# Fitting a minibinder to TusC

How does a small protein hold on to a site that offers exposed backbone, greasy side chains and charges all together? The backbone needs hydrogen-bond partners, the greasy groups need cover, and the charges need water or a counterpart. Our target, the sulfurtransferase TusC from Gammaproteobacteria, poses this problem where a strand edge runs beside a helix.

Here is the target: MNKPKTKKLLFLFRHAPYGSALAKEGIDAVLAASAYDQDLSVLFMDDGVFQLLKHQKPDDIEEKNIINILSAFTLYDIQSLFVCQESLAERGLRNTDIAIGINIVAHNTVSQLLSQQDHILSF

And here is our 69-residue starting binder: DEYSIEIYSKNYKIIAYFKKKKNKVTADFYIYDKDGELIAYKYASAKLYDGKKNKVLAQFLLDLILGLD

Co-folded model of the target and the binder:
């Protein structure tokens, strides 16, 4: 019995989390895709980098969301997580401003990553 | 409760429009070839029932994408 060929799927996040359920729907899509035994990557760029901020205040709801998201990714063994270095720099964000466990990659690596995918789903 | 996403594949570009109502999710998929010509349209819907409001959007997306190739 032939198995379907494994596809490379990249989930791309380009928008800030504020005022929209789109980012949450994208996170749910990543988690659902983990059950399909495909090669998954997640990339944050442009305003999507704001989804990765560690915190601004101790009880910030945004900080709890990123902690929960990364915990879920770890539980589902989703480890190919990337953030665009230039997107951070353009927004005045330093590497220390974002959650740990995310690979910070330069523009040329972002381009190579995108070119390797069978499907790119942009949220 | 309306949003769209773009899906890029080597042979296709797909624009998906999602509408989420109190009891229903619908998705309209417009599938374009690499020359930008609309070559297919697909529609999906599901009821949001008690205890079943989870990953309906993700299922529509994955079923479509993995079924293309």
């Amino acid at each position: 019995m032939n198995k379907p060929k494994t596809k490379k799927l990249l989930f791309l996040f380009r928008h800030a989390p504020y005022g929209s359920a789109l980012a949450k729907e994208g996170i749910d899509a990543v988690l659902a895709a983990s059950a399909y035994d495909q090669d998954l990557s997640v990339l944050f760029m442009d305003d999507g980098v704001f989804q990765l901020l560690k915190h601004q205040k101790p009880d910030d709801i945004e900080e709890k969301n990123i902690i929960n998201i990364l915990s879920a990714f770890t539980l589902y063994d989703i480890q190919s997580l990337f953030v665009c270095q230039e997107s951070l720099a353009e927004r005045g964000l330093r590497n220390t401003d974002i959650a740990i466990g995310i690979n910070i990659v330069a523009h040329n690596t972002v381009s190579q990553l995108l070119s390797q995918q069978d499907h790119i789903l942009s949220f | 409760d309306e949003y769209s996403i773009e899906i890029y594949s080597k042979n296709y570009k797909i624009i998906a429009y999602f509408k989420k109502k109190k009891n229903k999710v619908t998705a309209d998929f417009y599938i374009y070839d690499k020359d930008g010509e609309l070559i297919a349209y697909k529609y999906a819907s599901a009821k949001l029932y008690d205890g079943k409001k989870n990953k309906v959007l993700a299922q529509f997306l994955l079923d479509l994408i993995l079924g293309l190739d």

All the structures and effects we discuss are predicted by a model, and none has been checked by experiment.

At the start, the binder's first strand pairs with the target's, E6 to target S122 and Y8 to target I120. Binder I5 and I7 rest against target F123 and L121, while binder Y3 and K20 engage target E25. The binder's helix lies across target A29, A32, A33 and Y36. Each design is made from the running best, initially this sequence, and compared with it.

## The strand edge and its neighboring helix

We begin with Y8→F/I65→T, which is likely beneficial for binding relative to the starting design. Binder F8 lacks tyrosine's hydroxyl but keeps both the backbone pairing and the side-chain contact with target I120. The smaller, more polar T65 leaves target H119 and L121 for Y36 and Q38. The binder shifts, bringing its L61 against target F11 and A29 and the backbone of its A58 into a hydrogen bond with target Y36. We cannot divide the credit, and both substitutions enter the running best.

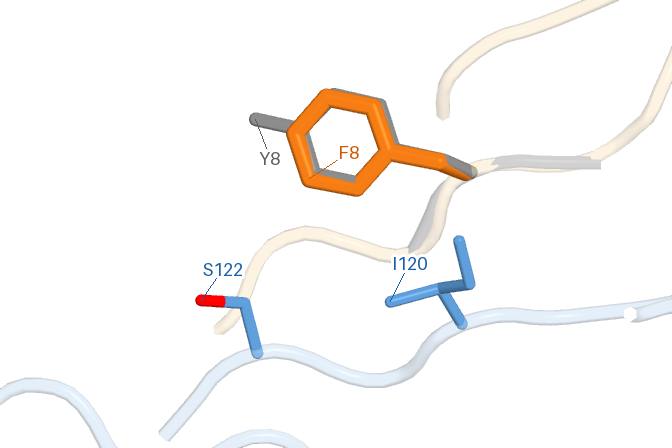
Y8→F beside target I120 and S122, with the old side chain gray, the new one orange and target residues blue. Only one of the repeated predictions is pictured each time, with dashes for its possible hydrogen bonds; some don't hold up in repeat predictions, and the text doesn't count them.

With Y3→W/F8→M/T65→R in place, predicted binding is much weaker than for the running best. The model cannot place this binder reliably, so we reason from the old contacts. Tryptophan lacks the hydroxyl that tyrosine can offer target E25, methionine removes the ring beside target I120, and arginine may be too long for the space by target Y36 and Q38.

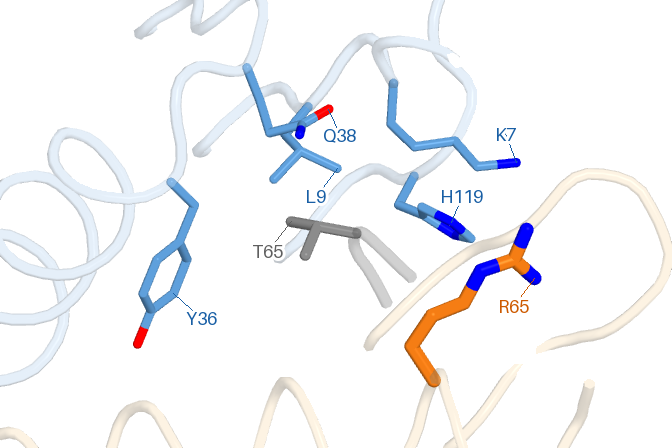
T65→R laid onto the earlier pose, near target K7, Y36, Q38 and H119.

It seems from the model that E6→R/L62→K is unfavorable to binding. The contacts themselves do not explain this: binder position 6 still pairs with target S122, and position 62 still meets target Y36. Perhaps the added positive charge is unwelcome, particularly where leucine offers a purely nonpolar surface.

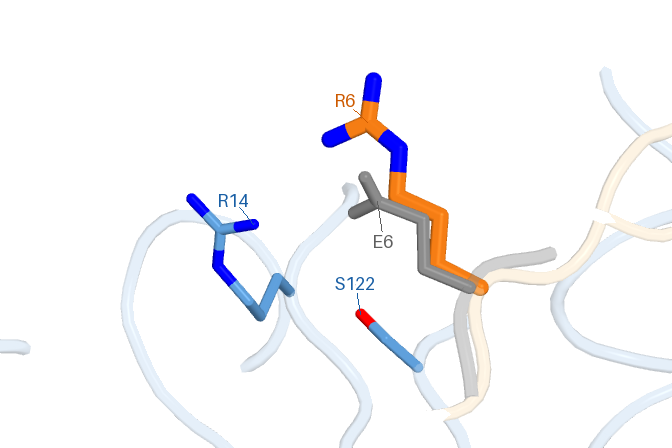
E6→R with target R14 and S122.

Once E6→A/K20→A/A58→S is introduced, the predicted interaction weakens sharply. The strand pairing survives, but binder A20 cannot replace lysine's salt bridge to target E25. Binder S58 hydrogen-bonds to the backbone of target A29, and in the shifted pose binder L61 loses target F11 and A29. The missing salt bridge is one plausible cost.

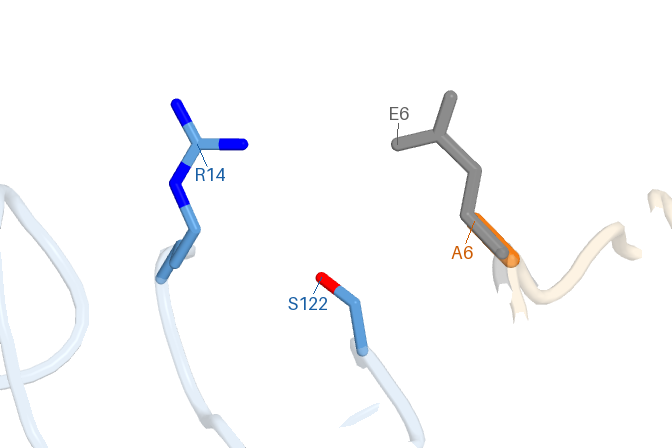
E6→A with target R14 and S122.

## Along the binder's helix

N54→E/L57→F is likely detrimental to binding. Binder N54 only grazes target E25, whereas glutamate forms a salt bridge with target K24 but also comes close to the like charge of target D28. Meanwhile, binder position 57 trades target A29 and F123 for E25 as the pose moves. An acid near an acid, and a ring against a charged residue, may outweigh the new bridge.

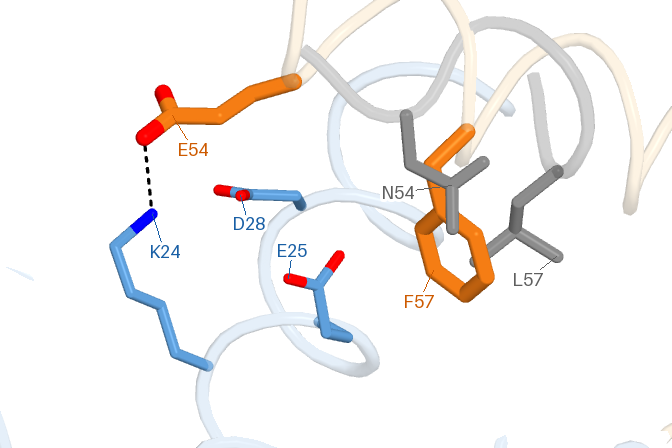
N54→E/L57→F near target K24, E25 and D28, with the old binder laid onto the new pose.

With L62→V/T65→D in place, modelled binding is weaker. Binder V62 still reaches target Y36, while D65 leaves Y36 and Q38 to touch target K7 and hydrogen-bond to target H119. Binder L61 loses target F11 and A29, and binder A58 loses its hydrogen bond. The new polar contact apparently does not repay these losses.

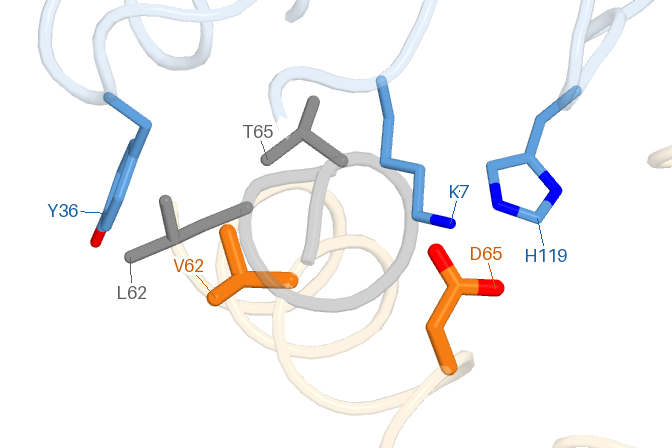
L62→V/T65→D near target K7, Y36 and H119, with the old binder laid onto the new pose.

E6→D/A58→D/L62→M appears strongly unfavorable in the prediction, which finds no dependable arrangement. Aspartate is generally a poor strand former, and at binder position 58 it puts a charge close to the target's helix. Either could matter, as could exchanging the leucine against target Y36 for a more flexible methionine.

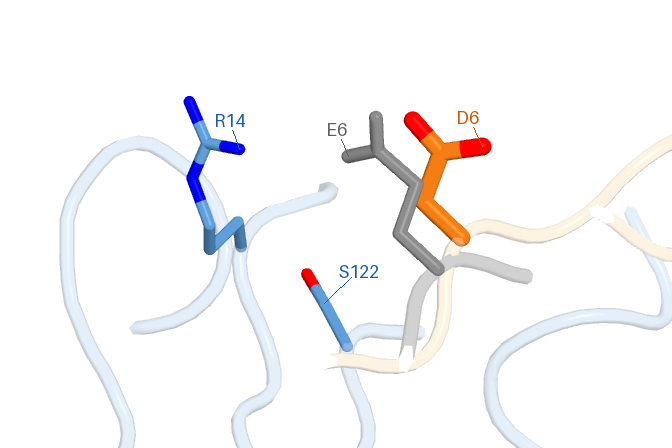
E6→D laid onto the earlier pose, with target R14 and S122.

## Where strands and helices meet

Once F8→L/K20→E is introduced, the computed interaction weakens. Binder L8 keeps the backbone pairing with target I120 but loses the ring's side-chain contact. Binder E20 gives up the salt bridge and now carries the same charge as its former partner, target E25. Both losses offer reasonable explanations.

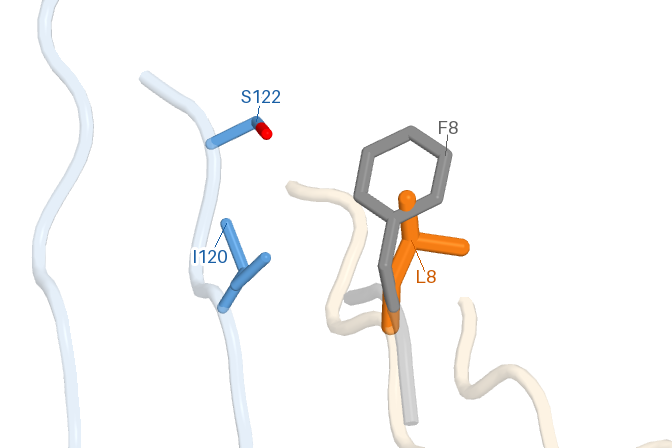
F8→L with target I120 and S122.

L57→F/L64→M/L66→Y is likely very detrimental to binding. Binder F57 keeps target A29 but loses F123, binder M64 lets go of target H119, and binder Y66 merely brushes target K5. The hydrogen bond from binder A58 to target Y36 also disappears. Added bulk yields less contact here, perhaps because it keeps the helix from settling.

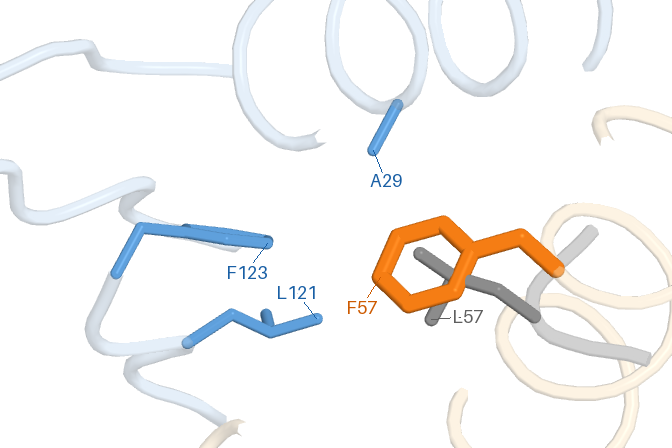
L57→F with target A29, L121 and F123.

With L61→Q/L64→I/G67→E in place, expected binding is far weaker, and the binder's position becomes uncertain. Glutamine brings an amide to where binder L61 lies among target F11, A29 and L121, a nonpolar setting with little to satisfy it. Binder I64 also changes the shape facing target H119, while position 67 has no lasting contact to lose.

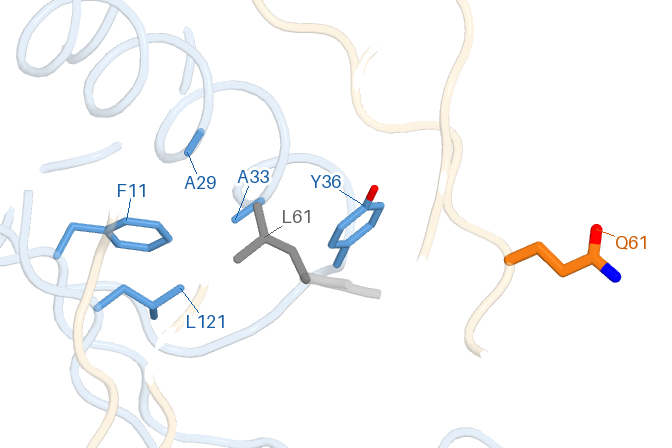
L61→Q laid onto the earlier pose, among target F11, A29, A33, Y36 and L121.

The model suggests that I7→F/K20→N/L62→I is highly unfavorable, and it settles on no clear complex. Phenylalanine may crowd target L121, asparagine cannot form a salt bridge with target E25, and isoleucine reshapes the contact with target Y36. We cannot tell which matters most.

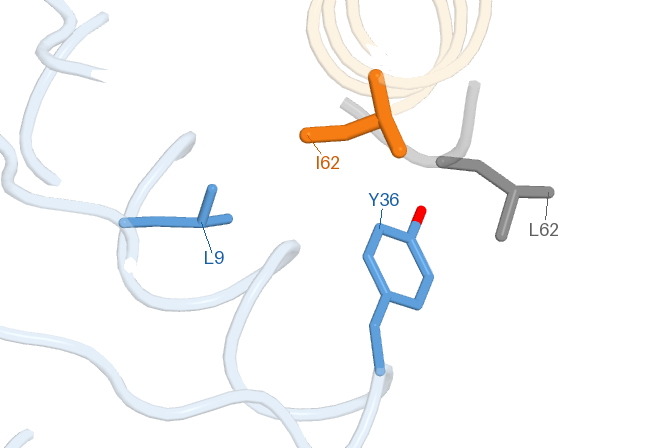
L62→I laid onto the earlier pose, with target L9 and Y36.

## The face of the target's helix

Once K19→R/N54→S/L57→A is introduced, the predicted interaction strengthens. Binder S54 hydrogen-bonds to target E25 and rests against D28, a neutral hydroxyl suiting this acidic patch. Binder A57 gives up target A29 and F123, but the pose shifts so that binder A58 meets A29 and binder L61 meets F123. Less bulk may let the helix reseat, which fits the poorer showing of both designs containing F57. Binder position 19 stays clear of the target, and all three substitutions carry forward.

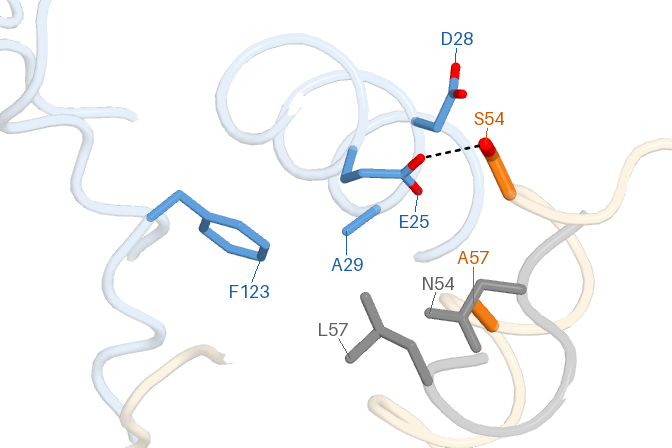
N54→S/L57→A with target E25, D28, A29 and F123.

E6→P/L62→I is likely detrimental relative to this new running best. Yet binder I62 adds target F11 and A29 to the leucine's A32, A33 and Y36, and binder P6 retains a backbone hydrogen bond with target S122. The contacts do not account for the result. Proline lacks an amide hydrogen and fits strands poorly, so it may carry a hidden cost.

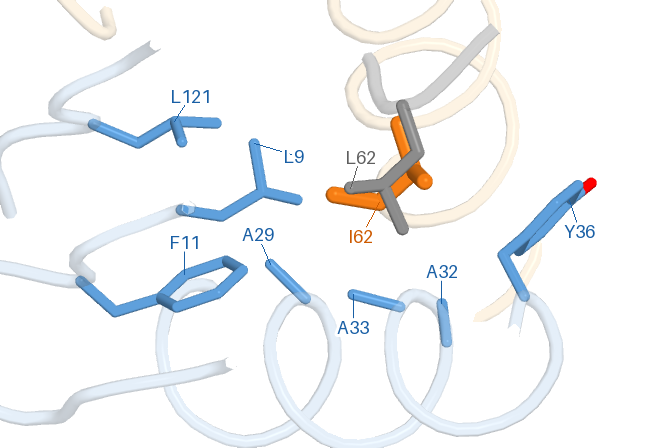
L62→I among target F11, A29, A32, A33 and Y36.

With Y49→N/L61→A in place, predicted binding is stronger. Binder position 49 sits in a loop and holds no target contact before or after. Binder A61 gives up leucine's contacts with target L121 and F123, while binder D69 gains target K7 and binder L68 leaves target H119. These changes give no clear explanation, though alanine may ease crowding without burying a polar group as glutamine would. Both substitutions join the running best.

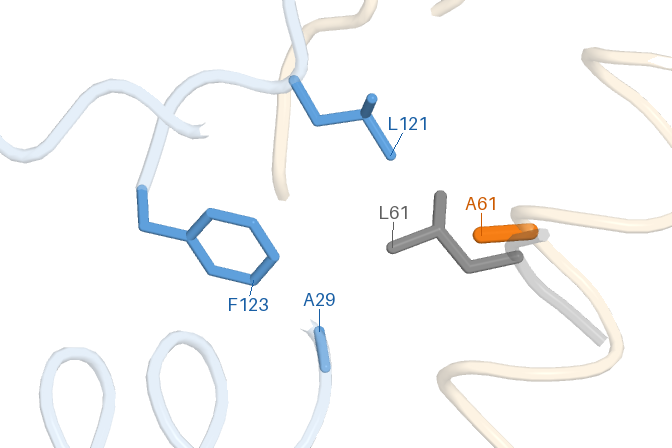
L61→A with target A29, L121 and F123.

## Around target Y36

I5→V/L62→H looks strongly unfavorable to binding in the model, which offers no trustworthy placement. Valine shortens the binder's reach toward target F123. Histidine puts a polar ring where leucine fits against target A33 and Y36, so both substitutions may erode nonpolar contact.

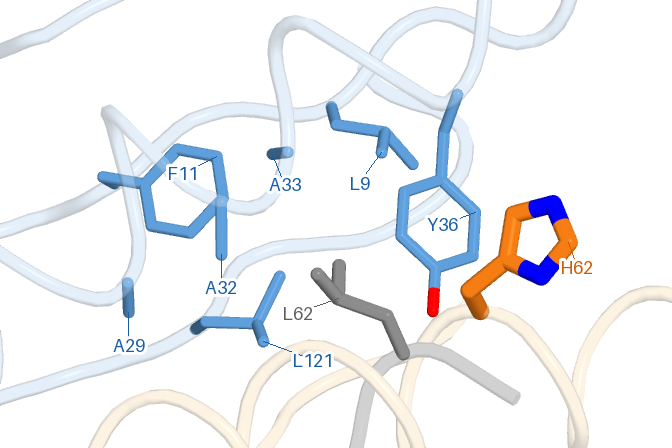
L62→H laid onto the earlier pose, near target A32, A33, Y36 and L121.

Once I7→M/A58→F/L62→Y is introduced, the modelled interaction weakens greatly and its geometry is unresolved. Binder A58 and L62 lie against target A29 and A33, where aromatic rings probably lack room. Methionine also removes the branched side chain that meets target L121.

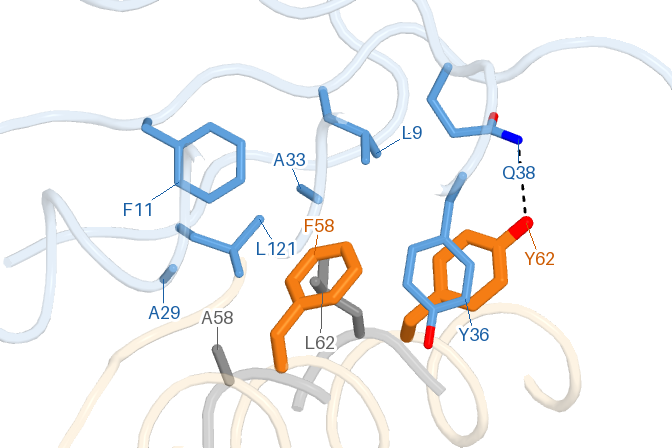
A58→F/L62→Y near target A29, A33, Y36 and L121.

I5→F/K55→R/L62→N is likely very harmful to binding, again without a convincing bound structure. Binder K55 only skims target A32, so suspicion falls more on the other substitutions. Phenylalanine may be too bulky beside target F123, and asparagine is a polar, helix-unfriendly replacement for the leucine at target A33 and Y36.

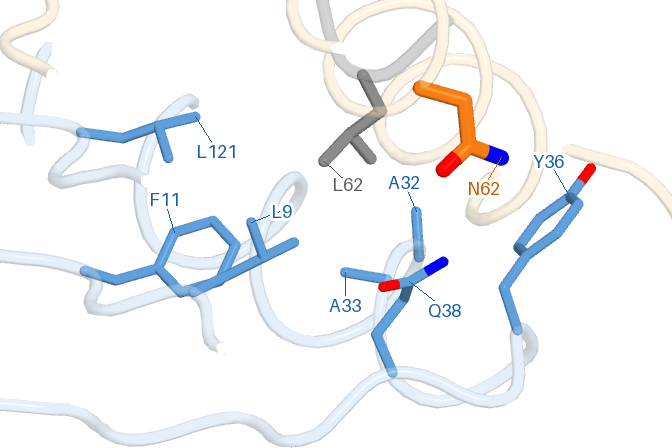
L62→N near target A32, A33, Y36 and Q38.

With E6→R/L62→K/D63→E in place, computed binding is much weaker, and no docking arrangement stands out. We have seen the first two substitutions fare poorly together in an earlier background. The third lengthens binder D63, which here touches and hydrogen-bonds to target Y36, and may spoil that geometry. The backgrounds differ, so we cannot assign it the larger drop.

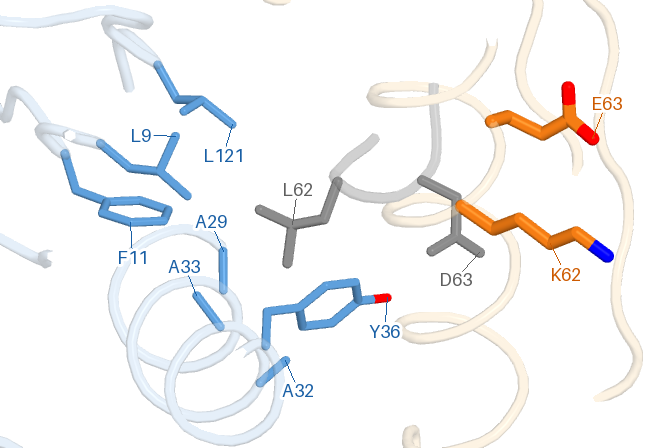
L62→K/D63→E laid onto the earlier pose, near target A32, A33 and Y36.

## The whole interface

The overall best carries Y8→F/K19→R/Y49→N/N54→S/L57→A/L61→A/I65→T. It is predicted to bind far better than the start, and the model is confident of its interface.

Its sequence is: DEYSIEIFSKNYKIIAYFRKKKNKVTADFYIYDKDGELIAYKYASAKLNDGKKSKVAAQFALDLTLGLD

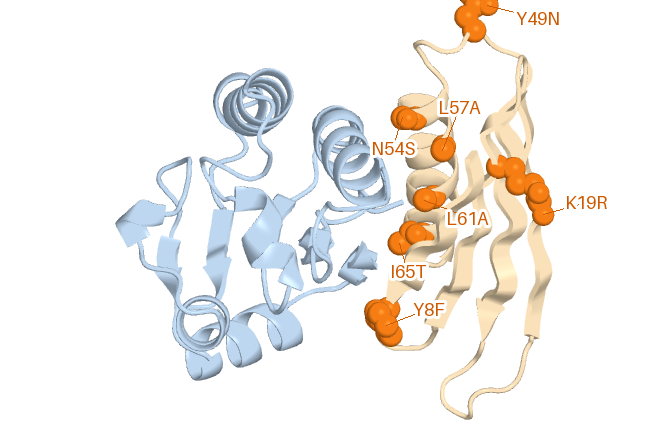
The whole final complex, with the target pale blue, the binder pale orange and side chains that differ from the start as orange spheres.

So what does TusC want? Because every design combines substitutions, our lessons about single positions are inferences. The predictions favor a binder strand paired with target I120 and S122, keeping glutamate at binder position 6, isoleucines at 5 and 7 against target F123 and L121, and phenylalanine at 8. Binder S9 adds a hydrogen bond to target H119. Around target E25, they favor hydrogen-bond donors and positive charge, supplied by binder Y3, S54 and K20.

On the binder's helix, the predictions favor alanines at 57, 58 and 61, and leucine at 62 against target A33 and Y36. Every design replacing that leucine fares worse. Binder D63 hydrogen-bonds to target Y36, while T65, L66 and D69 finish the interface around target H119 and K7.

They disfavor losing the K20 salt bridge, adding acids near target E25 and D28, placing rings at binder positions 57, 58 or 62, and putting polar groups at 58, 61 or 62.